Student: Small ribosomal subunit protein bS6 from Chloroflexota offers a sheet where hydrophobic side chains lie among charged ones. How does a minibinder cover the first kind while satisfying the second?

The target is MNINSYELALVISPELRAEEIDALISTFEDLLKEKKSKQIHIDKWGIKKLSYPIDNFIEAAYAFIIFESLPSDIINIKNWINNSESILRHLLIKLTHSELKHREDNLLNQTASN

The starting binder is NPLLEKFKKMSRKELEKYLKENKGNFSEEEAKAIMMVLRNKFRLSLKEVIKILRKQGVPTTYFIAAFLDLFPDEASEVFEIEDDDQ

Folding the sequences together gives this model.
């Protein structure tokens, strides 16, 4: 059984303060530590204006978490998402090895200029 | 949008040929435009769009944020690639 790489993209209620967003992400990290899972990267965009309202909010916080997990542990991550009232929308996608490498290369090459 | 107009003119087969011929060499703006054509003209699901673009070396990170912004309700249907194609 192989460990896979995943990306979890989150749209988070703008009602959370920055420290509350960090706390939310920390509970996700704790969940990963309880499993044979590991967080690789977090990309926090902060508050972003939405093209369309989501739950009557015109803005929301975006965060992207890249992590490793066994496929059998994904149900626990889905449950965490569903139990987190401040997560407005999400997208959970398995990454290929090349997608992970490309994401890592972009972070090394573009973090200062973007 | 010239990229969007460029890809809107292609048939499904022409677009797939274009994708194969340019494998691994897509800009983020091209990826977003192709994603929109696959969604709007060819009516493919997000799962199908990911399968097609991924096969041709388009990183999902090029269009995930745009998808969440433009199609937020579909994204929140708990999408996972490893689910069956049912």
């Amino acid at each position: 059984m192989n460990i896979n790489s995943y990306e979890l993209a989150l749209v988070i209620s703008p009602e959370l303060r920055a420290e509350e967003i960090d706390a939310l992400i920390s509970t996700f990290e704790d969940l990963l530590k309880e499993k044979k899972s590991k967080q690789i990267h977090i990309d926090k965009w902060g508050i972003k204006k939405l093209s369309y309202p989501i739950d009557n909010f015109i803005e929301a916080a975006y965060a992207f978490i890249i992590f490793e997990s066994l496929p059998s542990d994904i149900i626990n991550i889905k449950n965490w998402i569903n139990n987190s009232e401040s997560i407005l929308r999400h997208l959970l996608i398995k990454l290929t090895h090349s997608e992970l490498k490309h994401r890592e290369d972009n972070l090394l090459n573009q973090t200062a200029s973007n | 949008n010239p990229l969007l107009e460029k890809f809107k003119k292609m048939s499904r087969k022409e677009l797939e040929k274009y994708l194969k011929e340019n494998k691994g060499n897509f800009s983020e703006e091209e990826a977003k435009a192709i994603m929109m054509v696959l969604r709007n003209k060819f009516r493919l699901s997000l799962k199908e769009v990911i399968k097609i673009l991924r096969k041709q070396g388009v990183p999902t990170t090029y269009f995930i944020a745009a998808f969440l912004d433009l199609f937020p309700d579909e994204a929140s249907e708990v999408f996972e690639i490893e689910d069956d194609d049912q």

Tutor: It starts with helices over target V11, W45, L91 and I93, and salt bridges to target R89 and E99. All structures and binding outcomes here are computed, not measured. We compare each variant with the reference, the best design so far.

Student: Binder S76 grazes target H90. Could S76T cost some grip?

Tutor: No, the predicted grip stays as before. Threonine only brushes target H90 and L91, probably too lightly to matter.

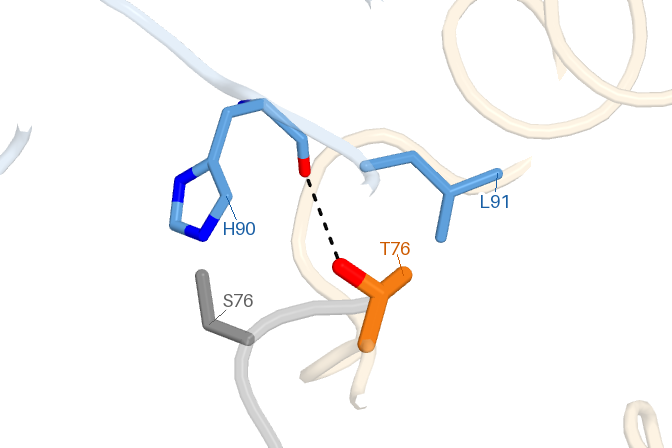
S76T beside target H90 and L91, with the old side chain gray, the new orange and target residues blue. Dashes in these pictures mark polar contacts in a single prediction; only those that persist from model to model count as bonds in the text.

Student: Binder G24, in a loop, has no lasting contact. Would switching to G24N improve the design?

Tutor: Yes, a predicted improvement, and it becomes the reference. Asparagine hydrogen-bonds to target H102, plausibly adding an anchor.

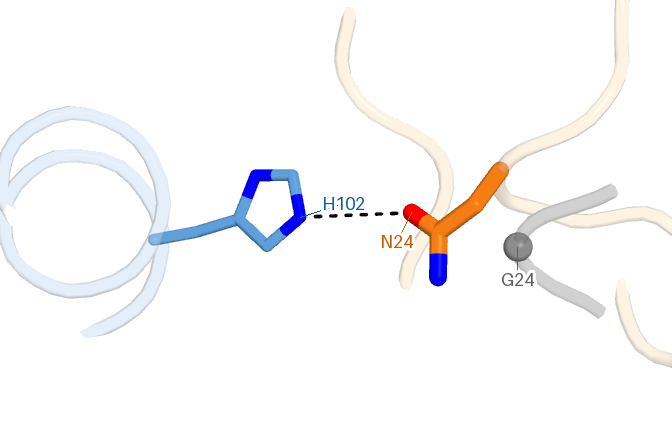
G24N beside target H102.

Student: Binder F79 rests on target I93. Is F79E beneficial, detrimental or neutral?

Tutor: Neutral, as modelled. Glutamate merely skims target L92, suggesting this loop's ring is dispensable here.

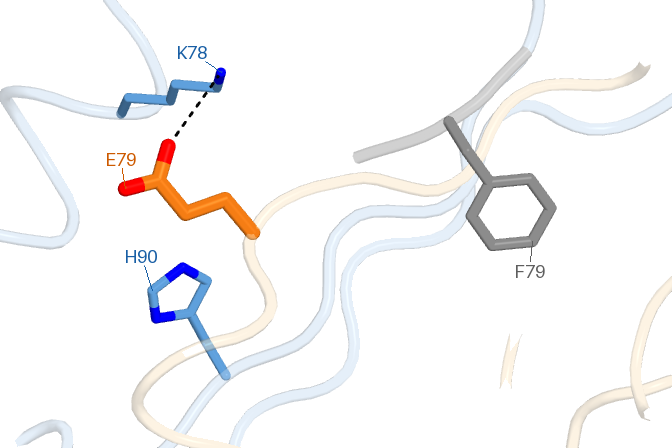
F79E with target K78 and H90.

Student: Rate L46A/L70Y. Binder L46 lies against target L91, while L70 grazes target S51 and Y52.

Tutor: Very harmful, the prediction says. Alanine loses L91 and tyrosine gains nothing. Either substitution might disturb the binder's helix packing.

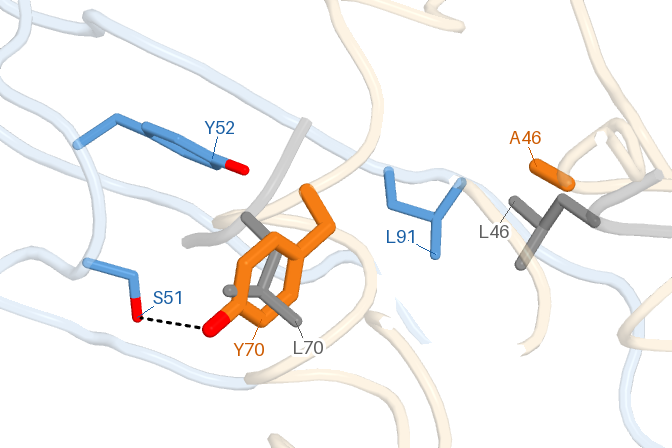
L46A/L70Y with target S51, Y52 and L91.

Student: Binder Y62 meets target W45, and E77 brushes target L91 and L92. Would Y62H/E77Q be preferred over the reference?

Tutor: No, neither is predicted to bind better. Histidine keeps the W45 contact and glutamine skims target H90, so apparently little changes.

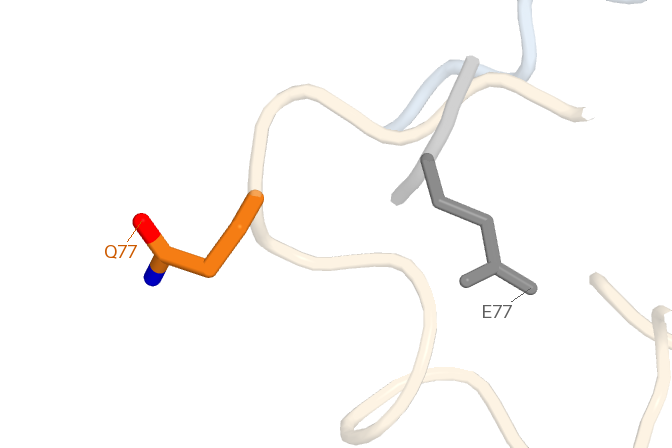
The E77Q substitution.

Student: Could L68F/F79R/E80K/D83S loosen the grip? Binder L68 contacts target V11, H90 and L91. F79 and D83 meet target I93 and T96 respectively, and E80 grazes target Y6 and K94.

Tutor: Yes, the modelled grip loosens. Phenylalanine trades L91 for target A9, Y62 and R89. Arginine and serine hydrogen-bond to the target backbone, and lysine finds no partner. These contacts don't single out a cause.

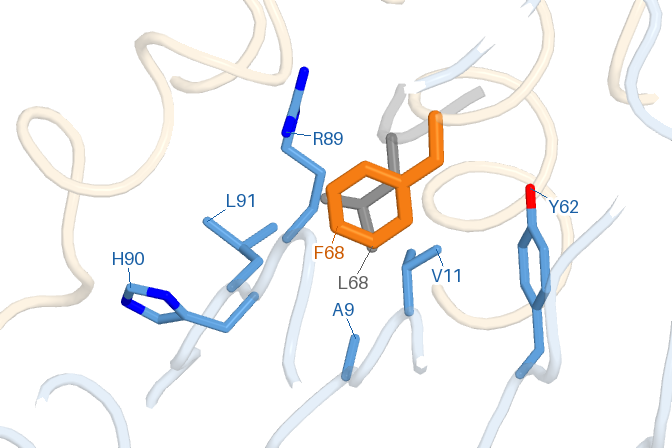
L68F among target A9, V11, Y62, R89, H90 and L91.

Student: Would L68Y/D69Y/D73Y/S76N improve on the reference? Besides binder L68 and S76, it replaces D69, hydrogen-bonded to target S51, and D73, salt-bridged to target R89.

Tutor: No, a large predicted setback. No reliable binding arrangement emerges, so new contacts are unknown. Three bulky rings and two lost carboxylates may spoil the fit.

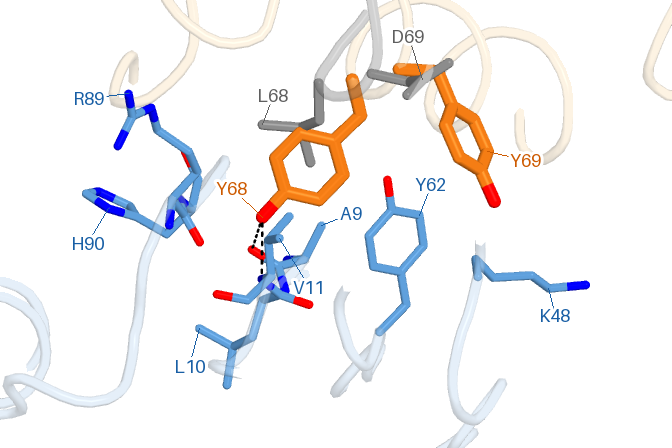
L68Y/D69Y with target A9, L10, V11, K48, Y62, R89 and H90.

Student: How would you label I50H/D69N/P72L/E77H? Binder I50 currently lacks a partner, D69 holds target S51, P72 meets target I54 and R89, and E77 skims target L91 and L92.

Tutor: Strongly detrimental, as computed. Binder H50 hydrogen-bonds to target E99, N69 keeps S51, L72 adds target L50 and Y52, and H77 sits free. But binder I64 and L68 leave target L91, so edge contacts may come at the centre's expense.

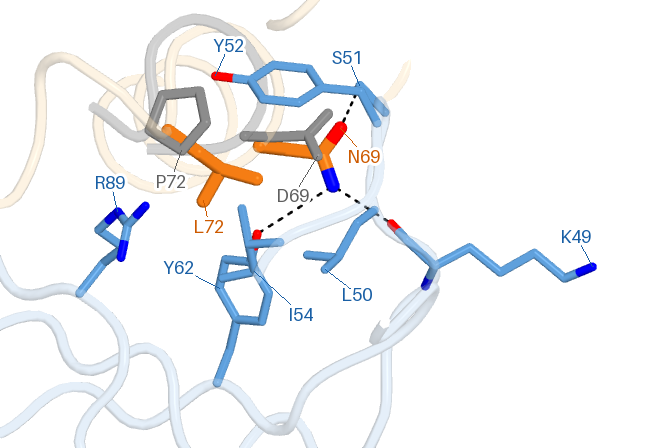
D69N/P72L with target K49, L50, S51, Y52, I54, Y62 and R89.

Student: Rate E28D/L46A. Binder E28 pairs with target K48, and L46 with target L91.

Tutor: Harmful, most likely. Both modelled contacts vanish. Aspartate keeps the charge but may lack the reach, though its effect can't be separated from alanine's.

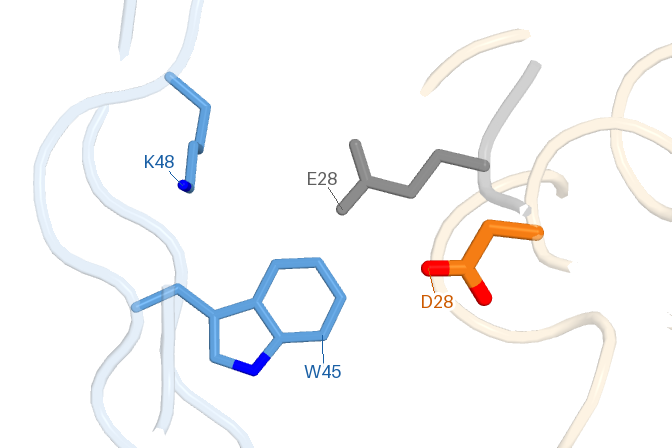
E28D with target W45 and K48.

Student: Would I64K/S76W/E77I/D83H be preferred? Binder I64 covers target L91 and I93, D83 meets target T96, and S76 and E77 only brush the sheet.

Tutor: No, the reference is predicted to bind far better. Lysine turns to target E7 and D43, forming salt bridges but nearing the positive target R103. Histidine meets target K94, and the others remain marginal. Losing hydrophobic cover is a plausible cause.

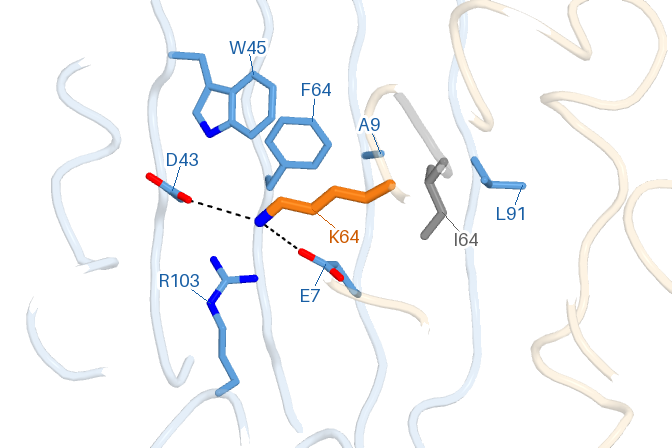
I64K among target E7, A9, D43, W45, F64, L91 and R103.

Student: Could L46K/I50V/R54M/V78F cost grip? Binder L46 meets target L91, I50 is free, R54 bonds to target E99 and the K94 backbone, and V78 touches target K78 and L92.

Tutor: Yes, the predicted grip loosens greatly. None of the new residues holds a contact, and binder I64 leaves target L91. The losses probably compound.

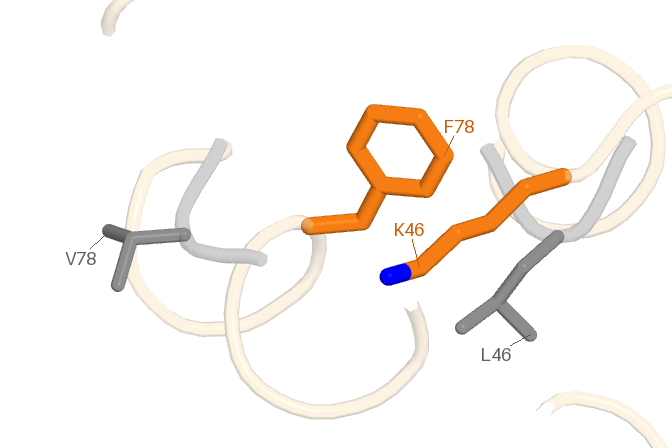
The V78F and L46K substitutions.

Student: Binder L68 sits on target V11, H90 and L91. Would L68I be an upgrade?

Tutor: No, it's predicted to be a lateral change. Isoleucine retains V11 and L91, so a similarly sized aliphatic group seems sufficient.

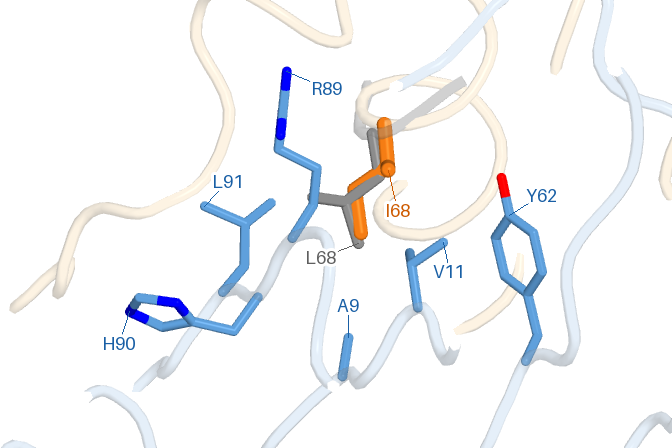
L68I among target A9, V11, Y62, R89, H90 and L91.

Student: Choose a label for N1S/L46M/V78I/E80V. Binder N1 is free, L46 meets target L91, V78 meets target K78 and L92, and E80 grazes target Y6 and K94.

Tutor: Neutral, by prediction. Isoleucine reaches target L91 and valine target L92, while serine and methionine have no steady partner. The new packing may offset what L46 supplied.

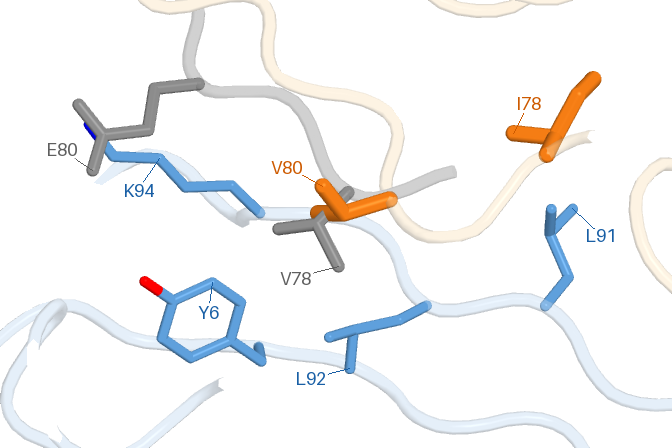
V78I/E80V with target Y6, L91, L92 and K94.

Student: Rate K8S/F26L/Y62K/S76T. Binder K8 and F26 lack target contacts, Y62 lies on target W45, and S76 brushes target H90.

Tutor: Beneficial in the prediction, so all four join G24N in the reference. The new residues keep the same contacts, and binder E28 gains packing against W45. Neutral variants show that too, so the contacts don't explain the gain.

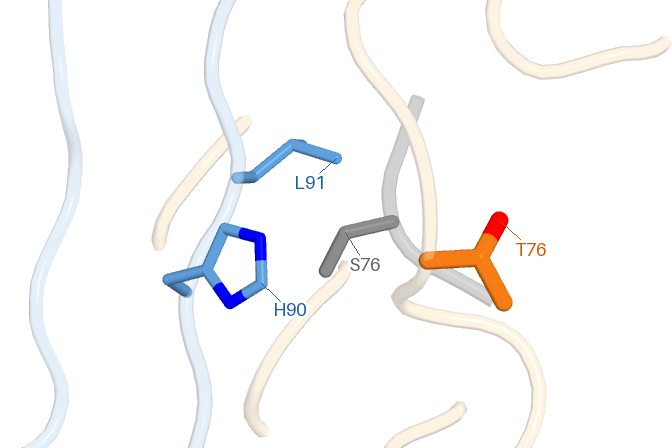
S76T beside target H90 and L91.

Student: Would K32Y/K62A/A75Y/F79I be preferred? Binder K32 skims target K49 and S51, K62 meets target W45, and A75 grazes target H90. F79 now touches target L91 and pairs backbones with target L92.

Tutor: No, the reference is expected to bind far better. Isoleucine adds a backbone bond to target K94, but alanine nearly loses W45 and the tyrosines hardly engage. Uncovering W45 or crowding the binder could be responsible.

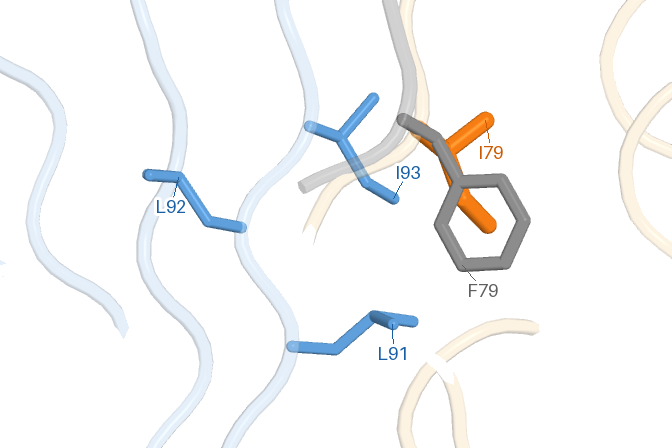
F79I with target L91, L92 and I93.

Student: Binder E77 brushes target L91. Could E77D weaken the grip?

Tutor: No, the computed grip holds. Aspartate skims target H90 and L91, keeping the charge where length seems unimportant.

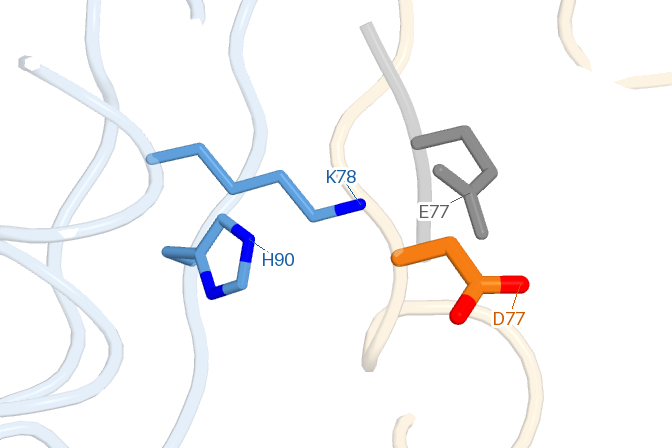
E77D with target K78 and H90.

Student: Binder R54 salt-bridges target E99, hydrogen-bonds to the target K94 backbone and touches target T96. Would R54M alone improve things?

Tutor: No, a predicted setback. Methionine only grazes T96 and E99. It is long but lacks arginine's charge and hydrogen-bond donors, which likely explains the loss.

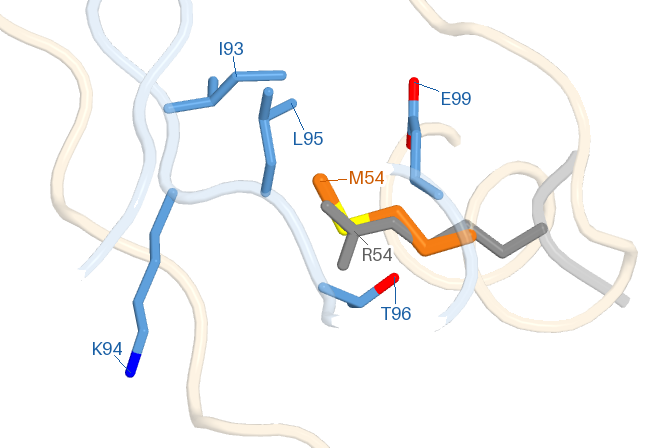
R54M with target I93, K94, L95, T96 and E99.

Student: Binder T60 hydrogen-bonds to target R103, and E80 skims target K94. Which label fits T60I/E80L?

Tutor: Beneficial, as predicted, and both are carried forward. Isoleucine settles against target I93 and E99, and leucine against target Y6 and L92. Wider hydrophobic cover probably helps, though neither substitution is tested alone.

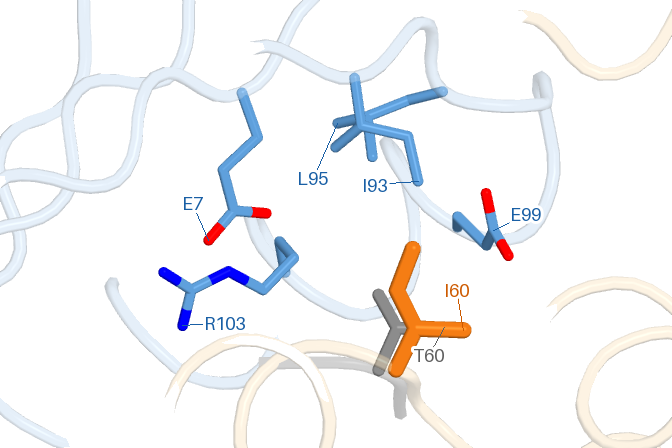
T60I with target E7, I93, L95, E99 and R103.

Student: Which design comes out best overall?

Tutor: The one carrying K8S/G24N/F26L/T60I/Y62K/S76T/E80L. It is predicted to bind far better than the start, with a confidently modelled interface.

Its sequence is NPLLEKFSKMSRKELEKYLKENKNNLSEEEAKAIMMVLRNKFRLSLKEVIKILRKQGVPITKFIAAFLDLFPDEATEVFLIEDDDQ

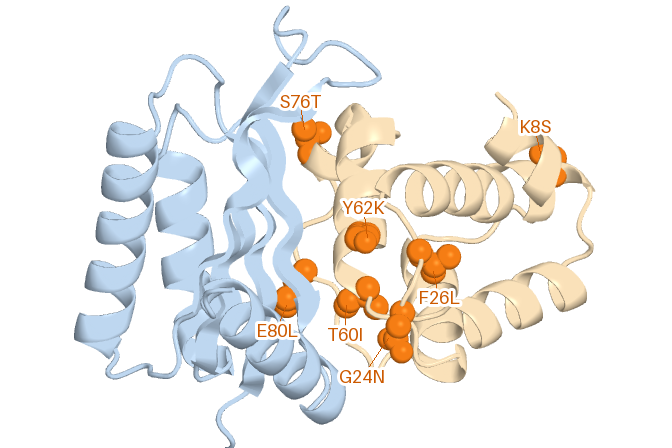
The final complex, with the target pale blue, the binder pale orange and side chains that differ from the start as orange spheres.

Student: So what does this target want from a binder?

Tutor: The predictions favor an aliphatic centre, with binder I50, I60, I64 and L68 covering target V11, L91 and I93. Isoleucine also serves at 68. Alongside, binder F79 and I81 pair their backbones with the target strand at L92 and K94, while L80 covers target Y6 and L92. At binder position 62, tyrosine, histidine and lysine all reach target W45.

Around that centre, they favor matched polar partners: binder R54 with target E99, binder D73 with target R89, binder E28 with target K48, and binder D69 with target S51. Asparagine at binder 24 helps when introduced, although its bond to target H102 is absent from the final model.

They disfavor removing the arginine at binder 54. With less certainty, because these come in combinations, they also disfavor alanine or lysine at 46, a charge at 64, and aromatic rings at 68, 69 and 73. Extra contacts at the rim do not appear to repay uncovering target L91.